The site on YxiS, a protein from Bacillales, poses a mixed chemical problem: acidic side chains, which are costly to pull out of water, lie among leucines and aromatic rings that benefit from burial. A binder, here a nanobody, must accommodate both across helices and loops.

Target sequence: MNERDEQVIKYYQEQEKEMILLFAQWCINHNLDPKAVYQEAYPMQPINTLLEEVLKDTIDANESDTINHELLLQVLQAFGNDDLAFVVAQYGKKTKK

Starting nanobody: QVQLQESGGGLVQPGGSLRLSCAASGFTLGNYLMSWVRQAPGEGREWVSSILARSGFTYYDDSVKGRFTIARDNVKNTLYLLMDSLKSDDTAVYYCTTLLRLSGSEPLRDVWGQGTQVTVSS

All structures and binding effects described here are computed predictions, not measurements. Residues are numbered sequentially along each chain, without an antibody numbering scheme. Each trial is compared with the parent sequence, the best design so far.

What's the binding verdict on R54Y/P107R?

Prediction: Favorable, with stronger binding expected. In CDR2, Arg54 only grazes target Tyr11, Glu14 and Glu18, whereas Tyr54 lies against Tyr11, Glu14 and Gln15 and makes a backbone hydrogen bond to Glu18. Binder Ser55 also gains hydrogen bonds to that glutamate, and binder Leu33 meets target Leu71. In CDR3, Arg107 brushes target residues 57–59, where proline had no lasting contact. The ring looks the likelier contributor, though neither swap is isolated. Both are kept.

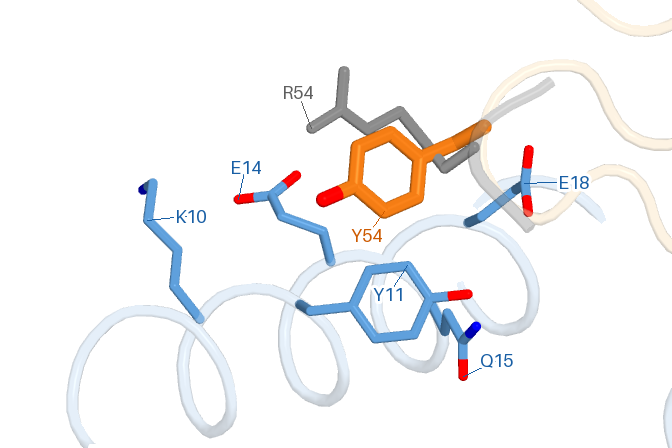
R54Y beside target Tyr11, Glu14, Gln15 and Glu18, with the old side chain gray, the new one orange and target residues blue. Here and below, any dashes link polar atoms that lie close in one sampled model; some don't hold up in repeat predictions, and the text doesn't count them.

Rate L100P/L102R as positive, negative, or null for affinity.

Prediction: Negative, most likely. Neither CDR3 leucine holds a steady contact, while Pro100 reaches target Ile59 and Arg102 pairs backbones with target Asp57. However, binder Tyr54 and Ser55 lose their backbone bonds to target Glu18, and binder Leu33 leaves target Leu71. These mixed changes do not settle the cause. The parent sequence stands.

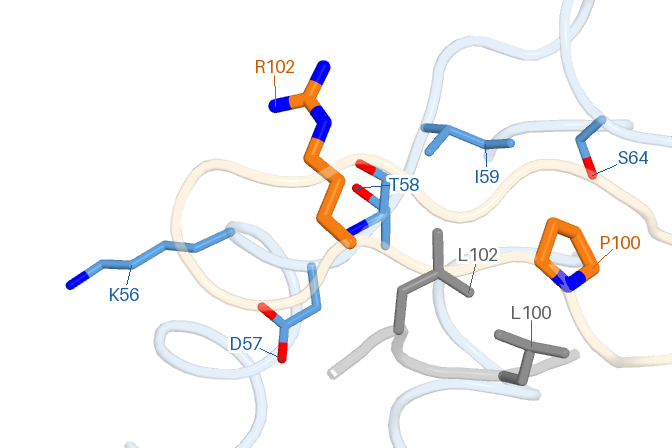
L100P/L102R near target Asp57 and Ile59, with the old binder laid onto the new pose.

True or false: relative to the parent sequence, Y59H/T97L would favor binding.

Prediction: False; it would disfavor binding. Tyr59 in CDR2 spans target Leu71, Gln74, Val75 and Ala78, but histidine retains only Leu71. The smaller, more polar ring probably covers this largely nonpolar helix face poorly. Leu97 in CDR3 sits more snugly against target Thr66 than threonine does, yet the pair is dropped.

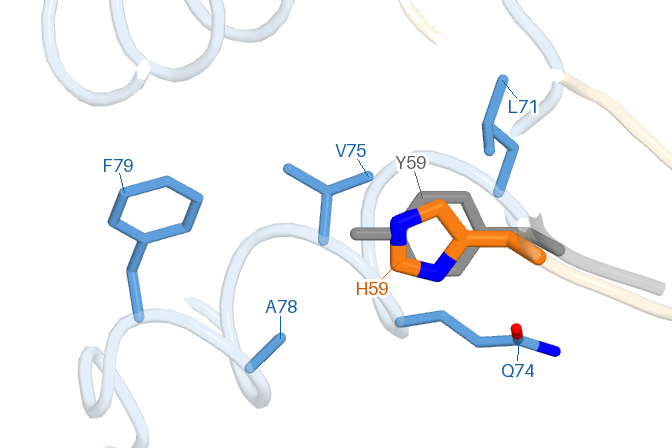
Y59H beside target Leu71, Gln74, Val75 and Ala78.

Weaker or stronger: the binder with R101M/E106N/R107T?

Prediction: Much weaker. In CDR3, Met101 still touches target Asp57 but cannot form arginine's salt bridge, and the faint contacts of binder positions 106 and 107 dwindle. Binder Ser55 also loses its bonds to target Glu18. Removing two arginines beside an acidic stretch plausibly hurts, and none of the swaps is kept.

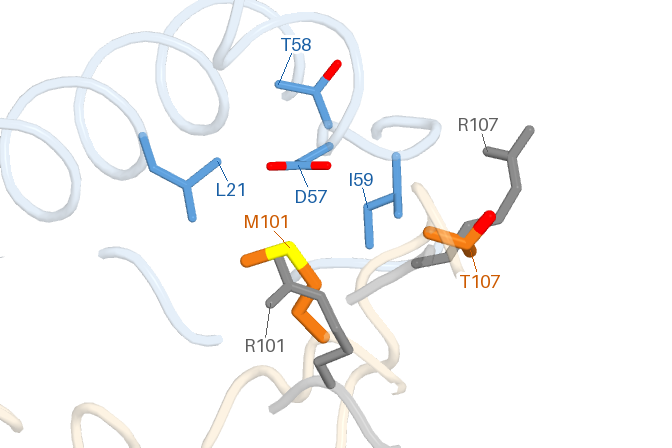
R101M/R107T near target Leu21, Asp57, Thr58 and Ile59.

After Y54R/F57A/E106S, how well does this binder bind?

Prediction: Probably less well than before. Arg54 trades tyrosine's broad packing for a salt bridge to target Glu14, and Ala57 loses phenylalanine's contacts with target Gln15 and Phe79. Binder Ser55 releases target Glu18, while Ser106 gives up only a glancing contact. One charge pair apparently cannot replace two CDR2 rings, so the parent sequence stays.

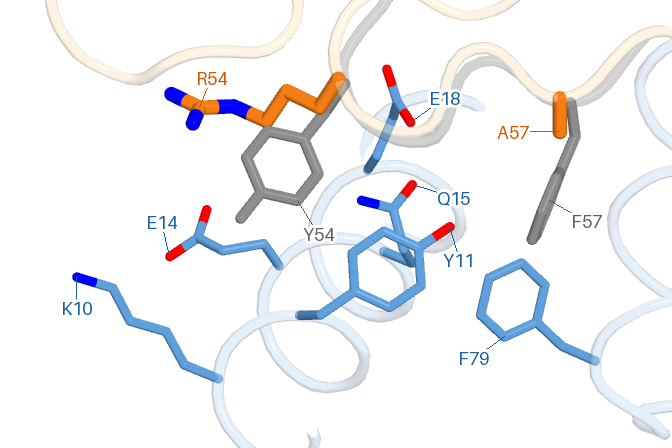
Y54R/F57A near target Tyr11, Glu14, Gln15 and Phe79.

Would you expect A53Y/E106N to help this binder engage the target?

Prediction: No, engagement seems unaffected. Binder position 53 bonds to target Glu18 through its backbone, which may explain why either side chain serves. Asn106 replaces a light touch on target Asp57 with a hydrogen bond to the backbone of target Lys56, without evident benefit. Neither swap is adopted.

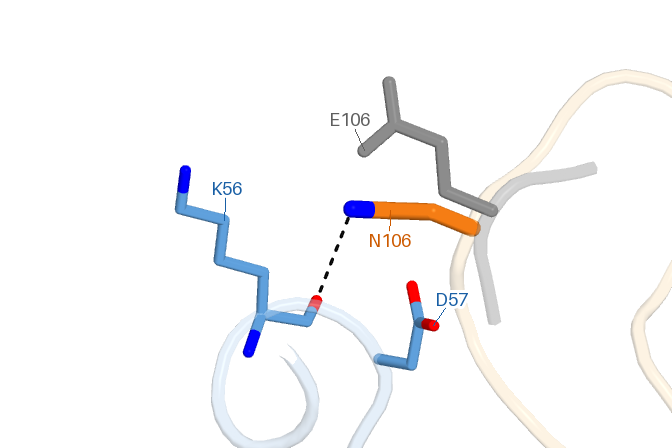
E106N beside target Lys56 and Asp57.

What's the binding verdict on D110T?

Prediction: Indifferent, with no real change expected. Asp110 in CDR3 hydrogen-bonds to target Ser64 and rests on Thr66; threonine touches both and bonds to Thr66 instead. This looks like an even exchange, and the parent sequence keeps aspartate.

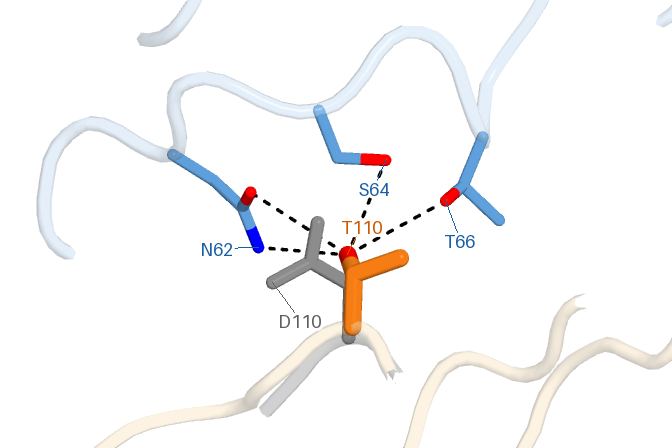
D110T beside target Asn62, Ser64 and Thr66.

Rate S50D/R107D as positive, negative, or null for affinity.

Prediction: Strongly negative, most likely. In the parent sequence, Ser50 of CDR2 sits against target Leu71, and Arg107 skims target residues 57–59. The variant cannot be placed reliably, so its contacts are unknown. Burying a carboxylate against leucine and adding another near an acidic loop could both be costly. Both are discarded.

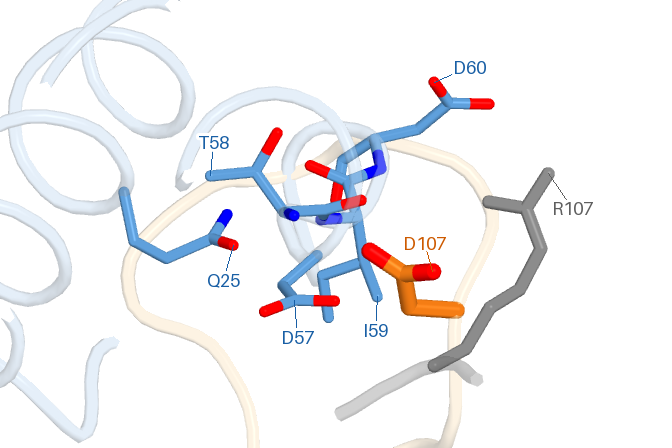
R107D near target Asp57, Ile59 and Asp60, with the variant laid onto the earlier design's pose.

True or false: relative to the parent sequence, T28S/Y59F/L102R would favor binding.

Prediction: True. Phe59 covers the same four target residues as tyrosine, suggesting that this patch needs no hydroxyl. Arg102 reaches target Leu21, where leucine had no stable partner, and binder Leu52 gains target Phe79. Position 28 in CDR1 makes no steady contact either way. The credit cannot be divided, and all three swaps carry forward.

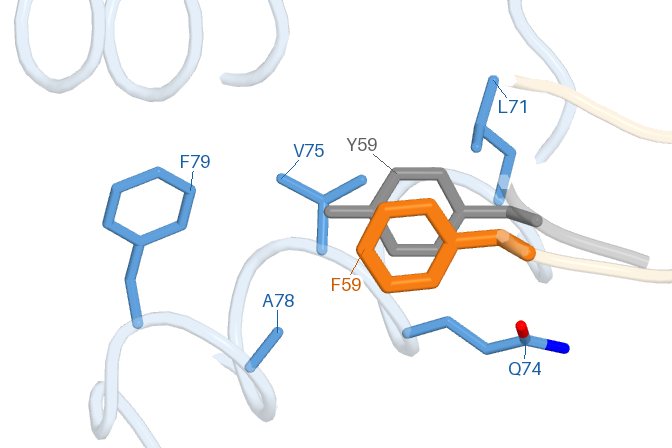
Y59F beside target Leu71, Gln74, Val75 and Ala78.

Weaker or stronger: the binder with Y54R/F59Y?

Prediction: Much weaker. Arg54 abandons the ring's packing against target Tyr11, Glu14 and Gln15 and merely grazes Glu18. The pose shifts, Tyr59 misses target Ala78, and binder Leu52 leaves target Phe79. Poorer packing on both helical patches is the likely cause, and the reversions are dropped.

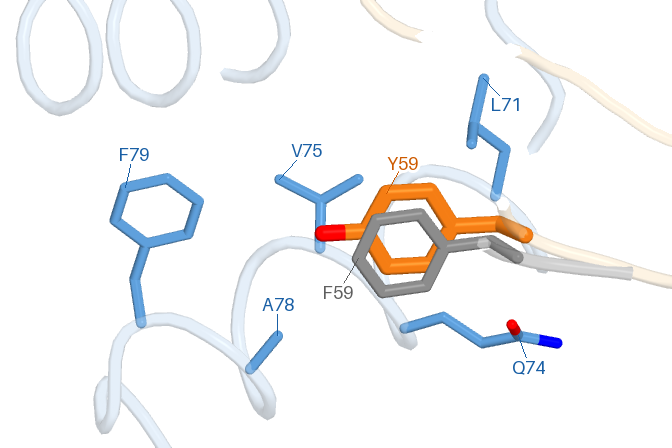
F59Y beside target Leu71, Val75, Ala78 and Phe79.

After Y54R/F57N/F59Y, how well does this binder bind?

Prediction: Probably less well than the parent sequence, which stays. The pose again shifts, with Arg54 leaving tyrosine's three partners and Tyr59 missing target Ala78. This time Arg54 rests against target Glu18 and bonds to it through the backbone, while Asn57 brushes target Gln15, replacing a phenylalanine that currently has no steady contact. Those additions may soften the loss.

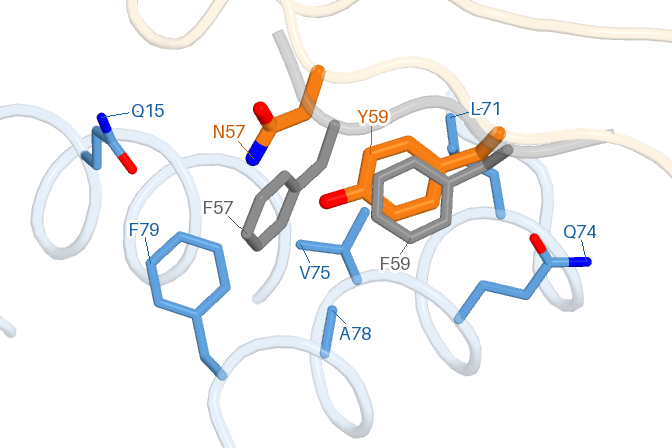
F57N/F59Y near target Gln15, Leu71, Ala78 and Phe79.

Would you expect R101K to help this binder engage the target?

Prediction: No, engagement seems unaffected. Arg101 here touches target Ile59 and bonds to the backbone of target Glu63, whereas lysine holds no lasting contact. The contacts do not explain the tie, though the retained positive charge may matter. Arginine stays.

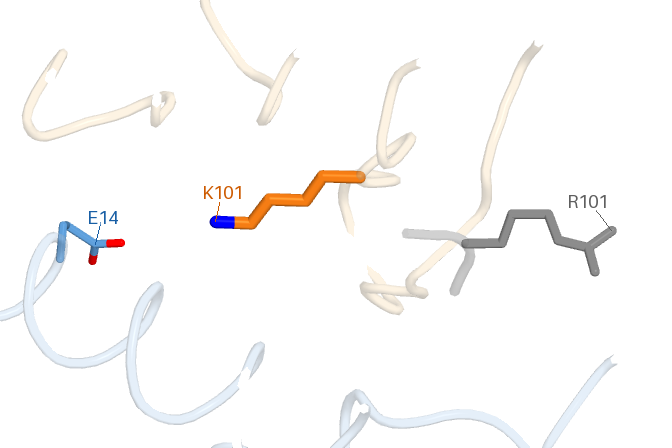
R101K with target Glu14, the old binder laid onto the new pose.

What's the binding verdict on Y54N/L99K/R101L?

Prediction: Unfavorable, with weaker binding expected. Asn54 hydrogen-bonds with target Glu14 and Glu18 but loses Tyr11. Lys99 gives up leucine's light contacts with target Ile67 and Leu71, and Leu101 loses both of arginine's partners. New hydrogen bonds seem not to repay the lost packing, and the set is rejected.

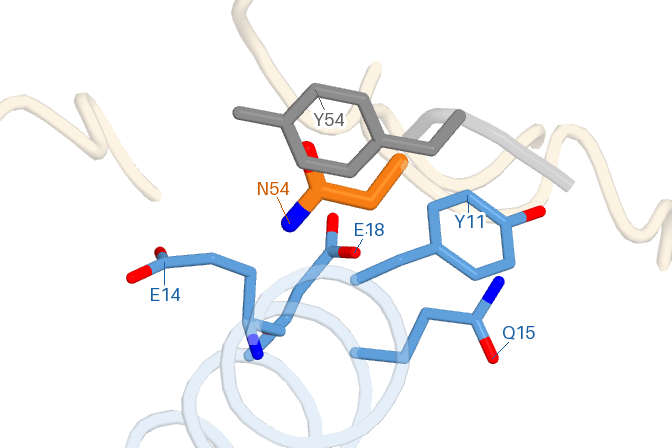
Y54N beside target Tyr11, Glu14, Gln15 and Glu18.

Rate S55H as positive, negative, or null for affinity.

Prediction: Negative, most likely. In this parent sequence, Ser55 bonds to target Gln15 through both backbone and side chain; histidine only leans against it. A small hydroxyl probably fits a bonding geometry that the bulkier ring cannot, and serine stays.

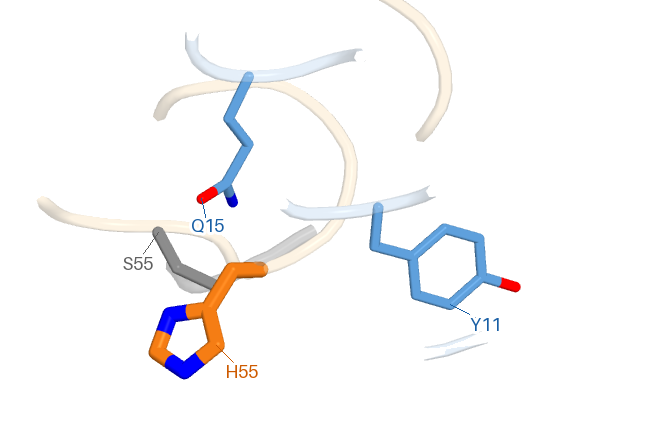
S55H beside target Tyr11 and Gln15.

True or false: relative to the parent sequence, Y32H would favor binding.

Prediction: False; it would disfavor binding. Tyr32 in CDR1 just reaches target Glu18, and histidine loses even that. Binder Trp47 and Asp110 gain contacts elsewhere, so the contacts explain the decline poorly, though a smaller polar ring may fill this space less well. The swap is dropped.

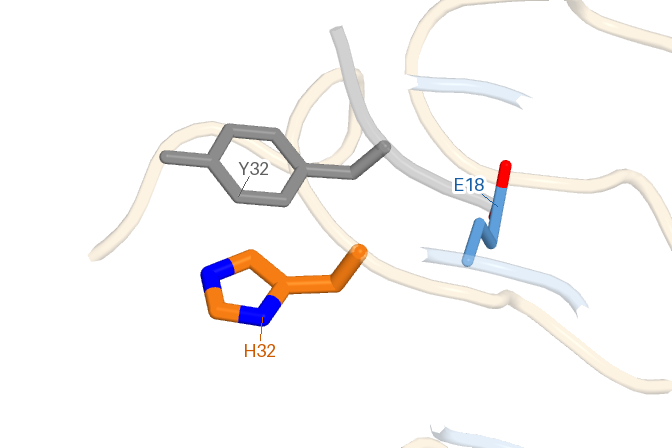
Y32H beside target Glu18.

Weaker or stronger: the binder with Y32F?

Prediction: Stronger. Where tyrosine only grazes target Glu18, Phe32 settles against Glu18, Leu21 and Leu22. Removing the hydroxyl probably lets the ring lie among the leucines without burying a polar group, which also fits histidine's poor showing. This single swap joins the parent sequence.

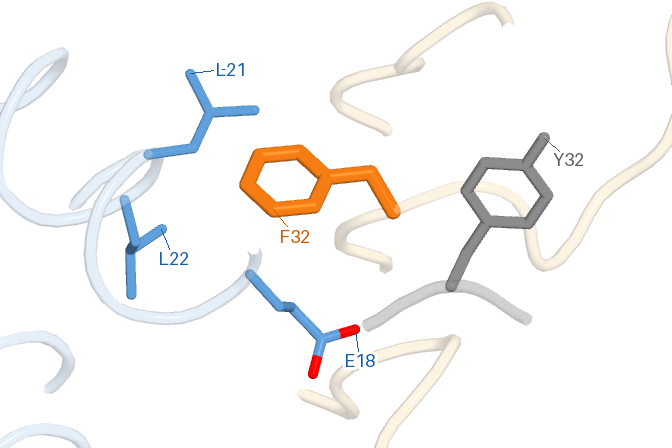
Y32F beside target Glu18, Leu21 and Leu22.

After L100P/E106S/D110T, how well does this binder bind?

Prediction: Probably better than before. Pro100 meets target Ile59, where leucine had no steady contact. Thr110 exchanges aspartate's bond to target Ser64 for bonds to the backbone of Glu63 and Asp65, and rests on Asp65 and Thr66. Ser106 loses a faint touch on target Asp57, while binder Arg101 and Arg102 gain contacts there. Binder Arg107 releases target Thr58 and Ile59, and binder Leu52 leaves target Phe79.

Shedding two negative charges may help CDR3 settle on the acidic loop. Each swap has already appeared in a neutral or losing trial, so context seems to matter. All three are kept.

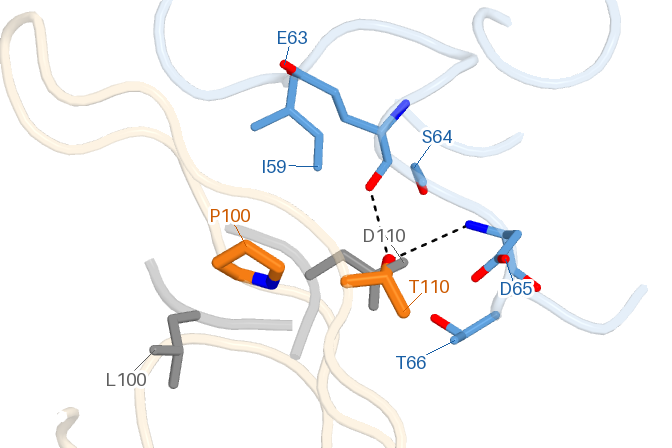
L100P/D110T near target Ile59, Glu63, Asp65 and Thr66.

The best design overall carries T28S/Y32F/R54Y/Y59F/L100P/L102R/E106S/P107R/D110T and is predicted to bind far better than the starting nanobody, with a confidently modelled interface.

Final sequence: QVQLQESGGGLVQPGGSLRLSCAASGFSLGNFLMSWVRQAPGEGREWVSSILAYSGFTFYDDSVKGRFTIARDNVKNTLYLLMDSLKSDDTAVYYCTTLPRRSGSSRLRTVWGQGTQVTVSS

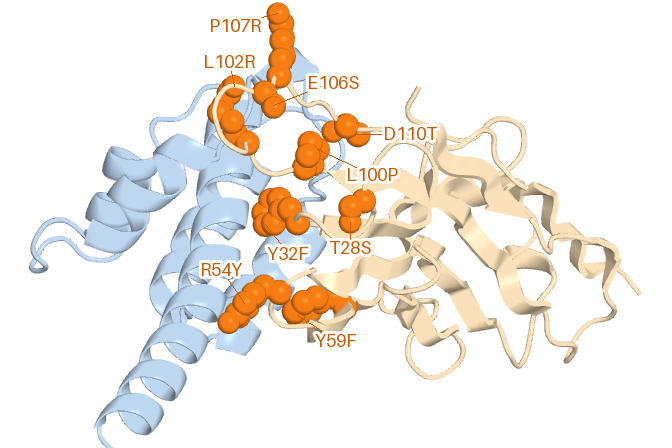
The final complex, with the target pale blue, the binder pale orange and side chains that differ from the start as orange spheres.

The predictions favor aromatic rings on this target's helices: binder Phe32 against target Leu21 and Leu22, Tyr54 across target Tyr11, Glu14 and Gln15, and Phe59 over target Leu71, Val75 and Ala78. Of these, only Phe32 is supported by a swap made alone. A small serine at binder position 55, together with the neighboring CDR2 backbone, supplies hydrogen bonds to target Glu18.

Along the acidic stretch, they favor a positively charged CDR3 that also bonds to the target's backbone. In the final model, binder Arg101 and Arg107 form salt bridges with target Asp57 and Glu63 respectively, binder Arg102 and Thr110 provide backbone pairing, and binder Leu99 and Pro100 cover target Ile59.

The predictions argue against histidine at binder positions 32 and 55. On the evidence of combined swaps, they also disfavor histidine at 59, arginine or asparagine at 54, stripping the arginines from 101 and 107, and placing aspartates at 50 and 107.